# Designing an antibody Fv against a ribosome hibernation promoting factor

How can an antibody grip a surface where charged, polar and hydrophobic side chains lie side by side? This site on the ribosome hibernation promoting factor of a candidate division KSB1 bacterium spanned several strands and neighbouring loops, and covering it meant displacing water from charged groups. All structures and binding outcomes here were predicted, and none came from experiment.

Target sequence: MRISFTARHFKPSDRLKEYATSEVARLKKYYDDFLDVEIILDYVRQSQLAELVVKVYGQSLAVEEQSEDMYKSINLAVGKLERKLLKYKEKMRQFEKERIVENIETESEIE

Starting Fv: VH: QVQLVQSGAEVKKPGASVKVSCKASGYTFTDAYMHWVRQAPGQGLEWIGEFLAKVGRANYNEKFKSKATMTVDTSTNTAYMELSSLRSEDTAVYYCASEIYDEEDYYSEYWGQGTLVTVSS VL: DIQMTQSPSSLSASVGDRVTITCSASSSVSFLYWYQQKPGKAPKLLIYDASNLQSGVPSRFSGSGSGTDYTFTISSLQPEDIATYYCQQENHRTATFGQGTKVEIK

This is the structural model for those sequences.
């Protein structure tokens, strides 16, 4: 898992960077080592925004959460990303099963 | 040191397209938002949009969504802006600008030298 | 879309004068910036987030304001300050410049 961090419109503390990185790192116990996760923290009007972008299976998945507290926004975004990754992993498992069946059918038709 | 170097002036006919480049050096290209701004002769500044290379996302001013396309090449640290269906009112200087957050100064902004695009029959 | 109304559109003042430029937004903005542009040159950021002076910018430049109303001040105008000045608002994934204020020496 590769994790990168970007803060926009504010200077992040080391504590905030460590928290965001460690919360995202928890996802590796539920998922394989091929996750690239970009953490993007920002301020929008009176809200504190956390966005997570993941490249997995040649696609990008993104979640975003905002609240009055950056630590809360990060925590909510990580939970949302976890749920999306689990749903996406199940969808790709079904796609692989369907691809294998299609290949078997194609070979039978030729023979 | 941070530097943004833009491609040279262009002269185009109405209906043509143009692609302006902006080569970045002196910072981590993918960590910073790149902005595009235009200025017609004798006029003010207009924000065209922004691009973040690490996630491949562009945000456009609504006025320019059907006119401008922003892309990047991370292997050469170069941002591009393509303008389509050029009209005489697209005659302007086009700037790239990068916003950079560092530990010393917190926030810095660096601008390219500008690229004049002239659209004339 | 947030509209930015910058005032005045031009002004003329003497060296040493206090110069004030205002920007009003049609609704509350997240971030506000002030730029200086000299003829034939790219804009130069002077002030970010309404009041923070960019590194290397002389202390005679200042900014203040919040919400919809923002003020830019040159405490003692110098000959090298002849330029056009712009405010810019930034909101979530969008930005808008003011129309600009041309500053000249009498």
């Amino acid at each position: 898992m590769r994790i990168s961090f970007t803060a926009r419109h504010f200077k992040p503390s080391d504590r905030l960077k460590e928290y965001a990185t460690s919360e995202v790192a928890r996802l590796k116990k539920y998922y394989d080592d091929f996750l690239d996760v970009e953490i993007i923290l920002d301020y929008v009007r009176q809200s504190q925004l956390a966005e997570l972008v993941v490249k997995v299976y040649g696609q990008s998945l993104a979640v975003e959460e905002q609240s009055e507290d950056m630590y809360k926004s990060i925590n909510l975004a990580v939970g949302k990303l976890e749920r999306k990754l689990l749903k996406y992993k199940e969808k790709m498992r079904q796609f692989e099963k369907e691809r294998i069946v299609e290949n078997i059918e194609t070979e039978s038709e030729i023979e | 040191q941070v530097q943004l170097v833009q491609s040279g002036a262009e002269v185009k006919k109405p209906g043509a397209s143009v692609k302006v480049s902006c080569k970045a050096s002196g910072y981590t290209f993918t960590d910073a938002y790149m902005h595009w701004v235009r200025q017609a002769p004798g006029q003010g500044l207009e924000w065209i949009g922004e691009f973040l290379a690490k996630v491949g996302r562009a945000n456009y001013n609504e006025k320019f969504k059907s006119k401008a396309t922003m892309t990047v090449d991370t292997s050469t640290n170069t941002a591009y802006m393509e303008l389509s269906s050029l009209r005489s009112e697209d005659t302007a200087v086009y700037y790239c600008a990068s916003e950079i957050y560092d530990e010393e100064d917190y926030y810095s902004e660096y601008w390219g030298q500008g690229t004049l695009v002239t659209v004339s029959s | 879309d947030i509209q930015m109304t910058q005032s005045p559109s031009s002004l003329s003042a003497s060296v040493g004068d206090r110069v004030t430029i205002t920007c009003s937004a049609s609704s509350s903005v997240s971030f506000l910036y002030w730029y200086q542009q000299k003829p034939g040159k790219a804009p130069k950021l002077l002030i970010y987030d309404a009041s923070n002076l960019q590194s290397g910018v002389p202390s005679r430049f200042s900014g203040s304001g919040s919400g919809t109303d923002y003020t830019f001040t040159i405490s003692s105008l110098q000959p090298e300050d002849i330029a056009t000045y712009y405010c810019q608002q930034e909101n979530h994934r969008t930005a808008t410049f003011g129309q600009g204020t041309k500053v000249e020496i009498k």

Numbering runs sequentially along each chain, without an antibody scheme. Binder residues are marked heavy-chain or light-chain. Each trial was built on, and compared with, the best design so far.

## 1. Light-chain positions 31 and 91

With light-chain F to V at position 31 and N to W at position 91, the design was less likely to bind, by the model. Light-chain F31 had rested against target H9 and Y43, and N91 against target R45. The variant had no reliable pose, so lost aromatic surface could not be told apart from added bulk as the cause.

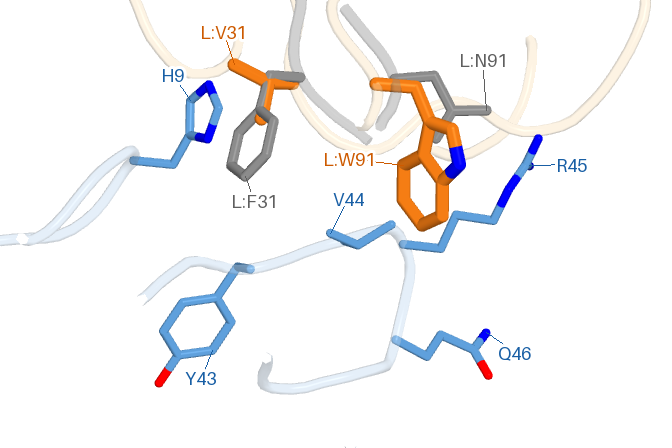
Light-chain F31V and N91W laid onto the earlier pose near target H9, Y43 and R45, with old side chains gray, new ones orange and target residues blue. In every panel, a dashed line is a polar contact in that particular model; a bond that most other predictions lack is treated as absent in the text.

## 2. Heavy-chain positions 55 and 106

Heavy-chain V to K at position 55 and Y to D at position 106 decreased predicted affinity. Heavy-chain V55 had covered target E38, I40 and V53, while Y106 lay against target F10 and K11 and hydrogen-bonded to the F10 backbone. Both mutations put charge where packing had been, but without a dependable pose neither could be singled out.

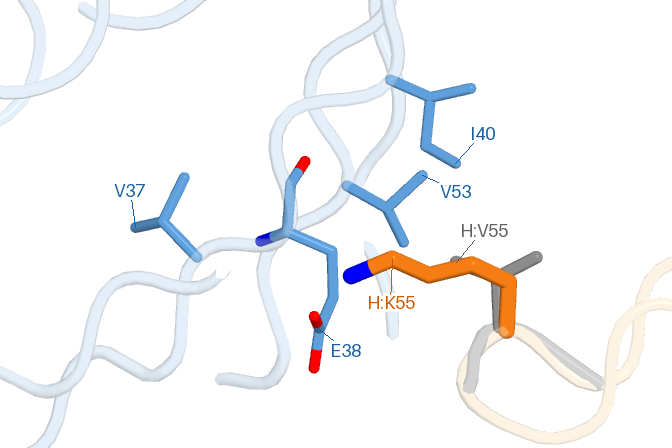
Heavy-chain V55K laid onto the earlier pose near target E38, I40 and V53.

## 3. Heavy-chain position 33

Heavy-chain Y to Q at position 33 was computed to be unfavorable. The CDR-H1 tyrosine had leaned on target R8, and the variant could not be placed with confidence. An aromatic face suits arginine's flat, charged end, and glutamine was probably a poor substitute.

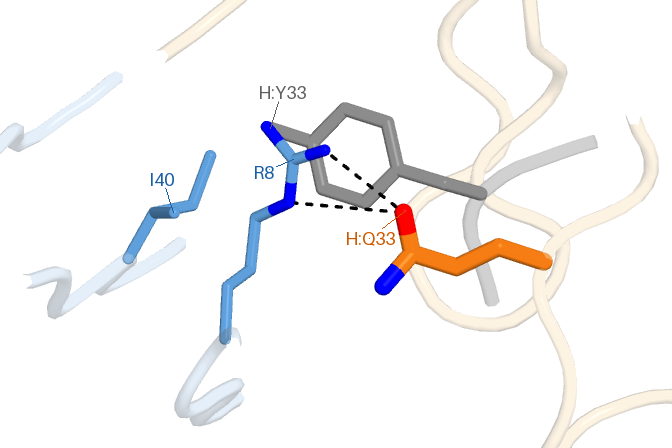
Heavy-chain Y33Q with target R8 and I40.

## 4. Heavy-chain position 33

Heavy-chain Y to S at position 33 came out behind in the prediction. The pose was again uncertain. Serine kept a hydroxyl but, like glutamine, lacked a ring, suggesting that target R8 benefited from the aromatic surface.

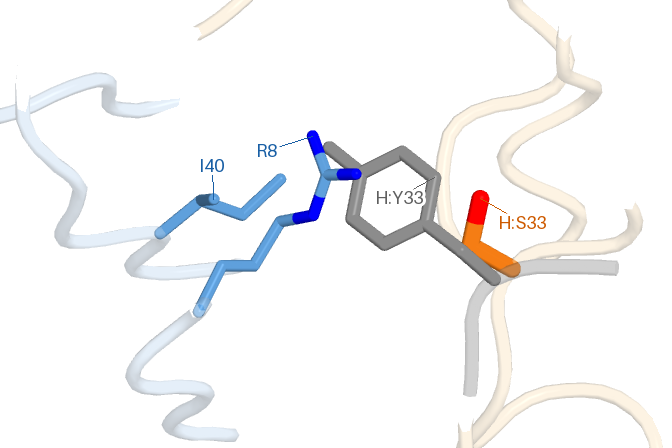
Heavy-chain Y33S with target R8 and I40.

## 5. Heavy-chain position 106

Heavy-chain Y to D at position 106, alone, was expected to give a weaker binder. No trustworthy pose emerged. A negative charge near target K11 apparently could not replace the ring against target F10 and K11. This mutation could account for trial 2, leaving the effect of lysine at heavy-chain position 55 unknown.

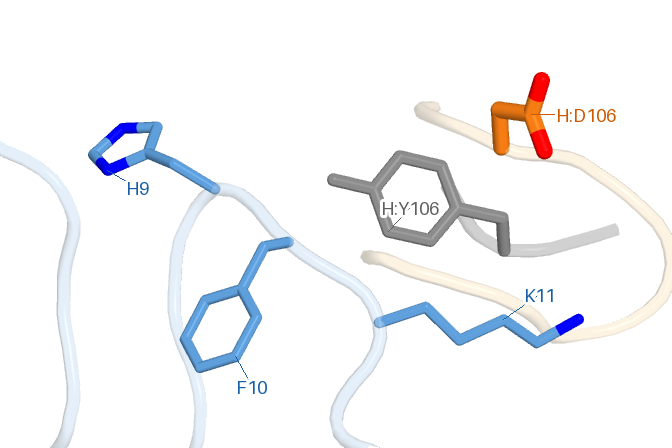
Heavy-chain Y106D with target H9, F10 and K11.

## 6. Heavy-chain position 52

Heavy-chain L to Y at position 52 left predicted affinity about the same. The CDR-H2 leucine had only grazed target I40, whereas tyrosine lay against it and hydrogen-bonded to target T6. The cost of removing water from the hydroxyl may have offset these contacts. Leucine was retained.

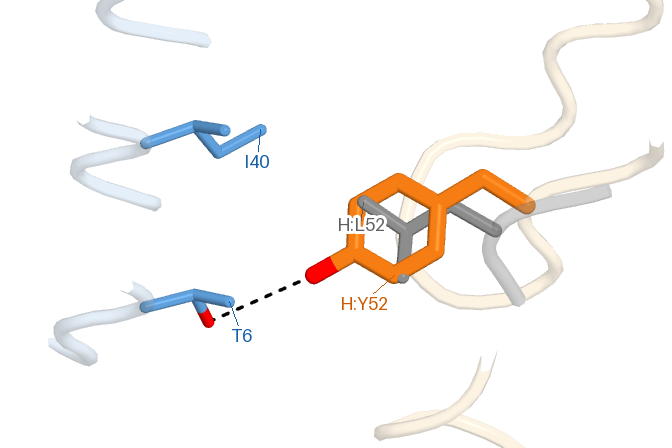
Heavy-chain L52Y with target T6 and I40.

## 7. Heavy-chain position 101

Heavy-chain Y to M at position 101 made little difference to the prediction and was not kept. Methionine still touched target H9 but lacked tyrosine's contact with target R8 and hydrogen bond to the H9 backbone. Light-chain H92 also reached target L49. The lost contacts seemed dispensable or compensated.

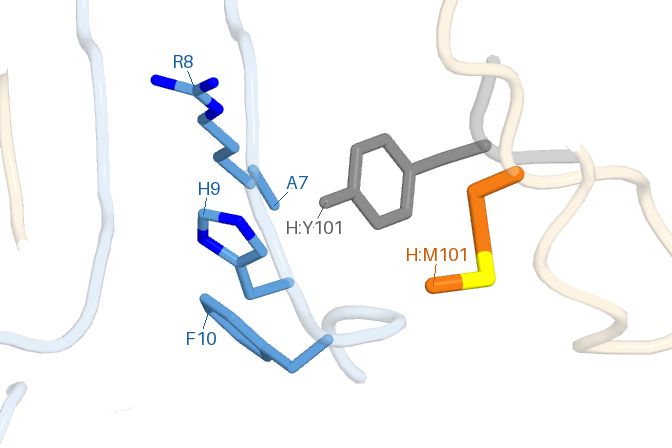
Heavy-chain Y101M with target R8, H9 and F10.

## 8. Heavy-chain position 57 and light-chain position 91

Predicted affinity fell with heavy-chain R to L at position 57 and light-chain N to K at position 91. The former removed a salt bridge to target E51, and the latter put positive charge where asparagine had touched target R45. Either could have hurt, and the pose was too uncertain to say which.

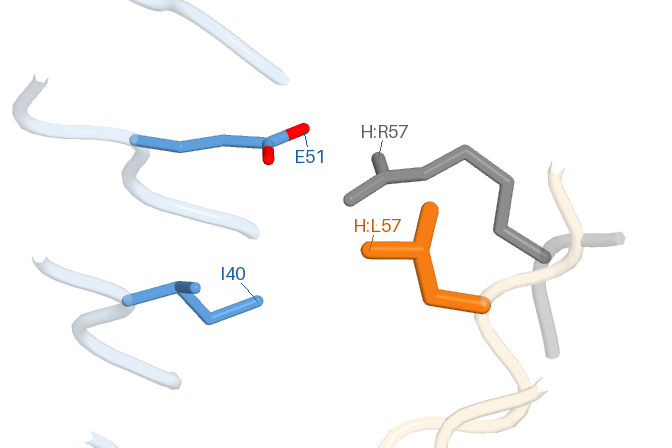
Heavy-chain R57L with target I40 and E51.

## 9. Light-chain positions 30 and 31

Light-chain S to G at position 30 and F to Y at position 31 came out ahead in the prediction. Glycine gave up serine's hydrogen bond to the target R45 backbone. Tyrosine preserved the ring contacts with target H9 and Y43 and added a hydrogen bond to the Y43 backbone. Light-chain H92 also gained contact with target L49 and a hydrogen bond to target E64. The hydroxyl or a more flexible CDR-L1 may have helped, and both mutations were carried forward.

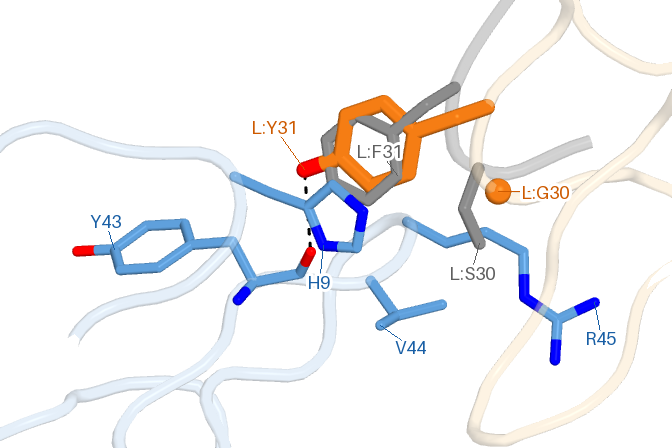
Light-chain S30G and F31Y with target H9, Y43, V44 and R45.

## 10. Heavy-chain position 103

Heavy-chain E to L at position 103 was computed to be roughly neutral. In the best design so far, glutamate formed a salt bridge with target K11, which leucine only brushed. Heavy-chain K54 gained a backbone hydrogen bond to target K55. The salt bridge may have been worth little in competition with water, but glutamate stayed.

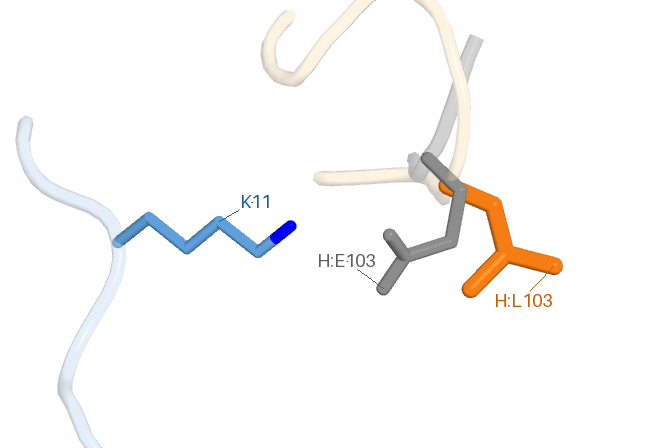
Heavy-chain E103L with target K11.

## 11. Heavy-chain position 106

Heavy-chain Y to W at position 106 increased predicted affinity. Tyrosine had by then touched only target K11, while tryptophan spread across target H9, F10 and K11, although light-chain H92 lost its hydrogen bond to target E64. Together with the aspartate result, this suggested that the loop favored broad aromatic coverage. Tryptophan was kept.

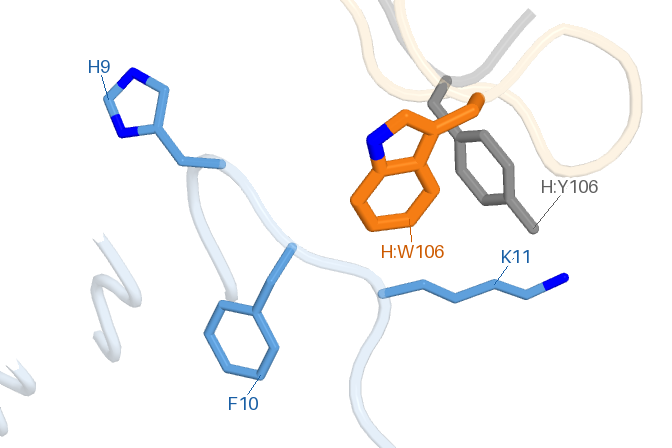
Heavy-chain Y106W with target H9, F10 and K11.

## 12. Light-chain positions 31 and 90

Light-chain Y to R at position 31 and E to F at position 90 made binding less likely, by the model. Arginine kept tyrosine's contact with target H9 and hydrogen bond to its backbone, and engaged target Y43 in place of V44. Phenylalanine touched target H9 but lacked glutamate's hydrogen bond to it and salt bridge to target R8. Losing that acid was a plausible cause, though it was not tested alone.

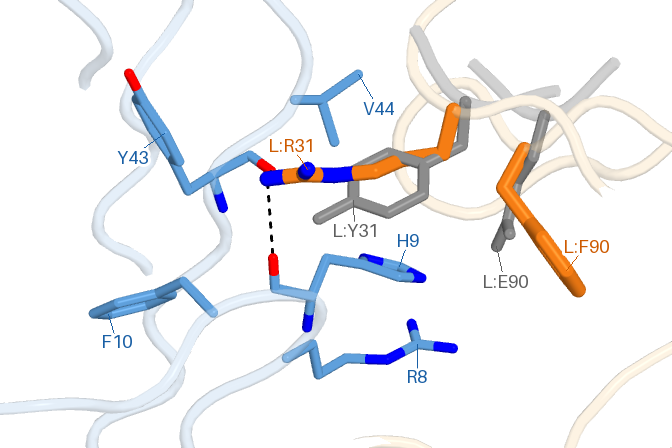
Light-chain Y31R and E90F with target R8, H9, Y43 and V44.

## 13. Heavy-chain position 52

Heavy-chain L to F at position 52 was expected to make a stronger binder. Where leucine had scarcely reached target I40, phenylalanine settled against both T6 and I40. A ring without a hydroxyl may have filled the space at less cost than tyrosine, although tyrosine had been tried in an earlier background. Phenylalanine was carried forward.

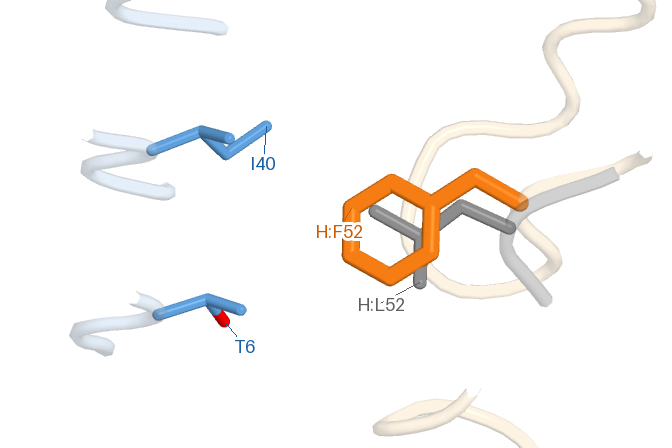
Heavy-chain L52F with target T6 and I40.

## 14. Heavy-chain position 54 and light-chain position 91

Heavy-chain K to L at position 54 and light-chain N to S at position 91 sharply decreased predicted affinity. Leucine still touched target E38 but lost lysine's hydrogen bond to target T6, and heavy-chain F52 lost contact with T6 too. Serine kept a hydrogen bond to target R45 without asparagine's packing. Removing a positive charge beside an acid may have mattered, but the effects were not separated.

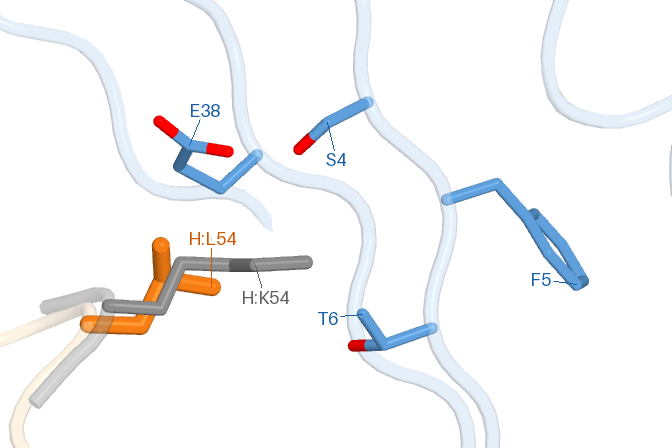
Heavy-chain K54L with target S4, T6 and E38.

## 15. Heavy-chain positions 57 and 101

Heavy-chain R to Y at position 57 and Y to W at position 101 came out far behind in the prediction. The first removed the salt bridge to target E51, and the second enlarged a ring lying against target R8 and H9. With no credible pose, the cause remained open.

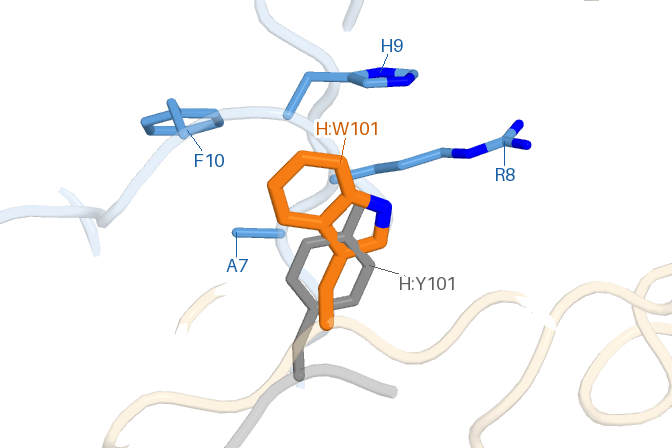
Heavy-chain Y101W with target R8, H9 and F10.

## 16. Heavy-chain position 100 and light-chain position 33

Heavy-chain I to L at position 100 and light-chain Y to L at position 33 were computed to be favorable. Neither leucine contacted the target consistently, and of the old residues only tyrosine had grazed it, at H9. Heavy-chain Y101 moved from target R8 and H9 to P12, heavy-chain Y107 came against H9, and light-chain G30 formed a backbone-to-backbone hydrogen bond with target R45. The benefit was probably indirect, through repositioned loops. Both mutations were kept.

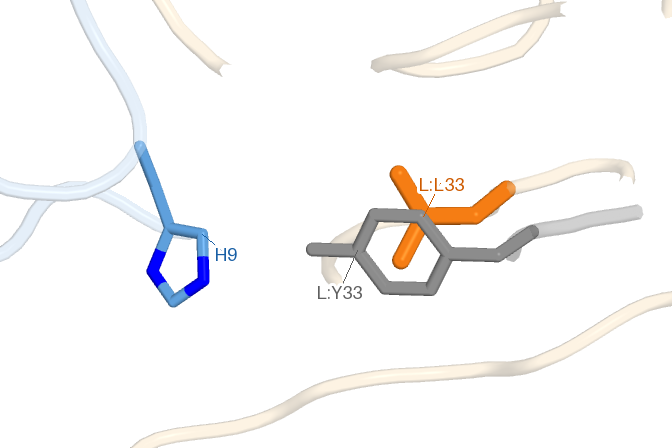
Light-chain Y33L with target H9.

## 17. Heavy-chain positions 55 and 99

With heavy-chain V to T at position 55 and E to Y at position 99, the model found binding far less likely. Threonine added polarity where valine had met target E38 and V53, and tyrosine removed a salt bridge to target R8. Either change could have contributed, and no reliable pose was found.

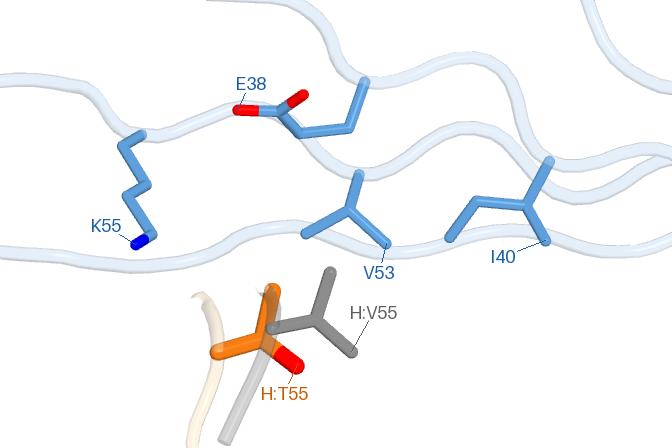
Heavy-chain V55T laid onto the earlier pose near target E38, I40 and V53.

## 18. Heavy-chain position 57

Heavy-chain R to Y at position 57, alone, was expected to give a far weaker binder. Tyrosine lay against target E51 and V53 but could not replace arginine's salt bridge to E51. Heavy-chain K54 gained a salt bridge to target E38, while heavy-chain Y101 left target P12. Every variant lacking this arginine fared worse in the prediction, suggesting that E51 needed a positive partner. This mutation could explain trial 15 without implicating tryptophan.

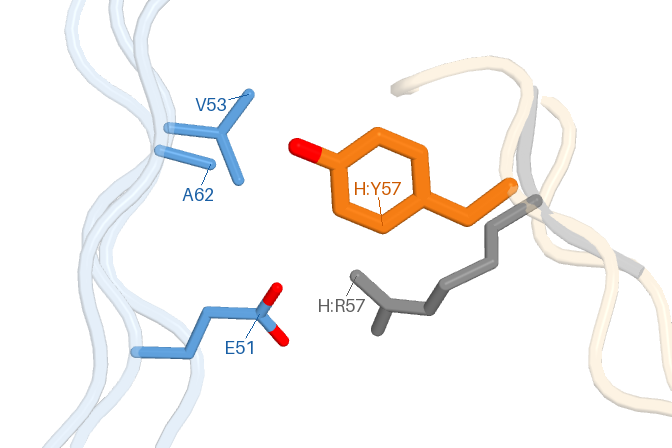
Heavy-chain R57Y with target E51 and V53.

## The best design

The best design came from trial 16. It combined heavy-chain L52F, I100L and Y106W with light-chain S30G, F31Y and Y33L. It came out far ahead of the start in the prediction, with a confidently modelled interface.

Final Fv: VH: QVQLVQSGAEVKKPGASVKVSCKASGYTFTDAYMHWVRQAPGQGLEWIGEFFAKVGRANYNEKFKSKATMTVDTSTNTAYMELSSLRSEDTAVYYCASELYDEEDWYSEYWGQGTLVTVSS VL: DIQMTQSPSSLSASVGDRVTITCSASSSVGYLLWYQQKPGKAPKLLIYDASNLQSGVPSRFSGSGSGTDYTFTISSLQPEDIATYYCQQENHRTATFGQGTKVEIK

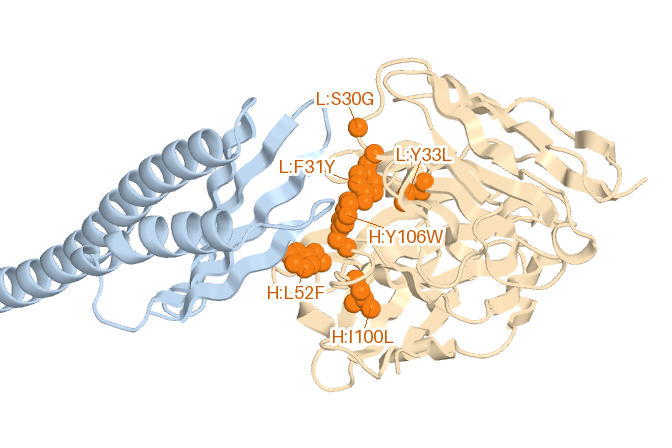
The final complex, with the target pale blue, the binder pale orange and side chains that differ from the start as orange spheres.

## What this target wants from a binder

The predictions favored matched charges on the strands, supported by aromatic surfaces. Target R8 sat among heavy-chain Y33, E50 and E99, and target E51 paired with heavy-chain R57 and light-chain R93, which also bridged to target E64. Single mutations supported the ring at heavy-chain position 33 and the arginine at 57.

The predictions also favored heavy-chain F52 over target T6 and I40, and heavy-chain W106 over target F10 and K11. Support for heavy-chain K54 and V55 near target E38, light-chain Y31 and E90 at target H9, and light-chain G30 at target R45 came only from paired mutations, as did support for the two new leucines. Light-chain H92 contacted target D42, V44, S47 and L49 but was never varied. Heavy-chain positions 101 and 103 tolerated methionine and leucine, respectively.

The changes to avoid, by the model, were replacing the heavy-chain rings at 33 and 106 with smaller polar side chains, and giving up the positive charge at heavy-chain 57. Removing acids beside target R8 also looked risky, though it was never tested alone.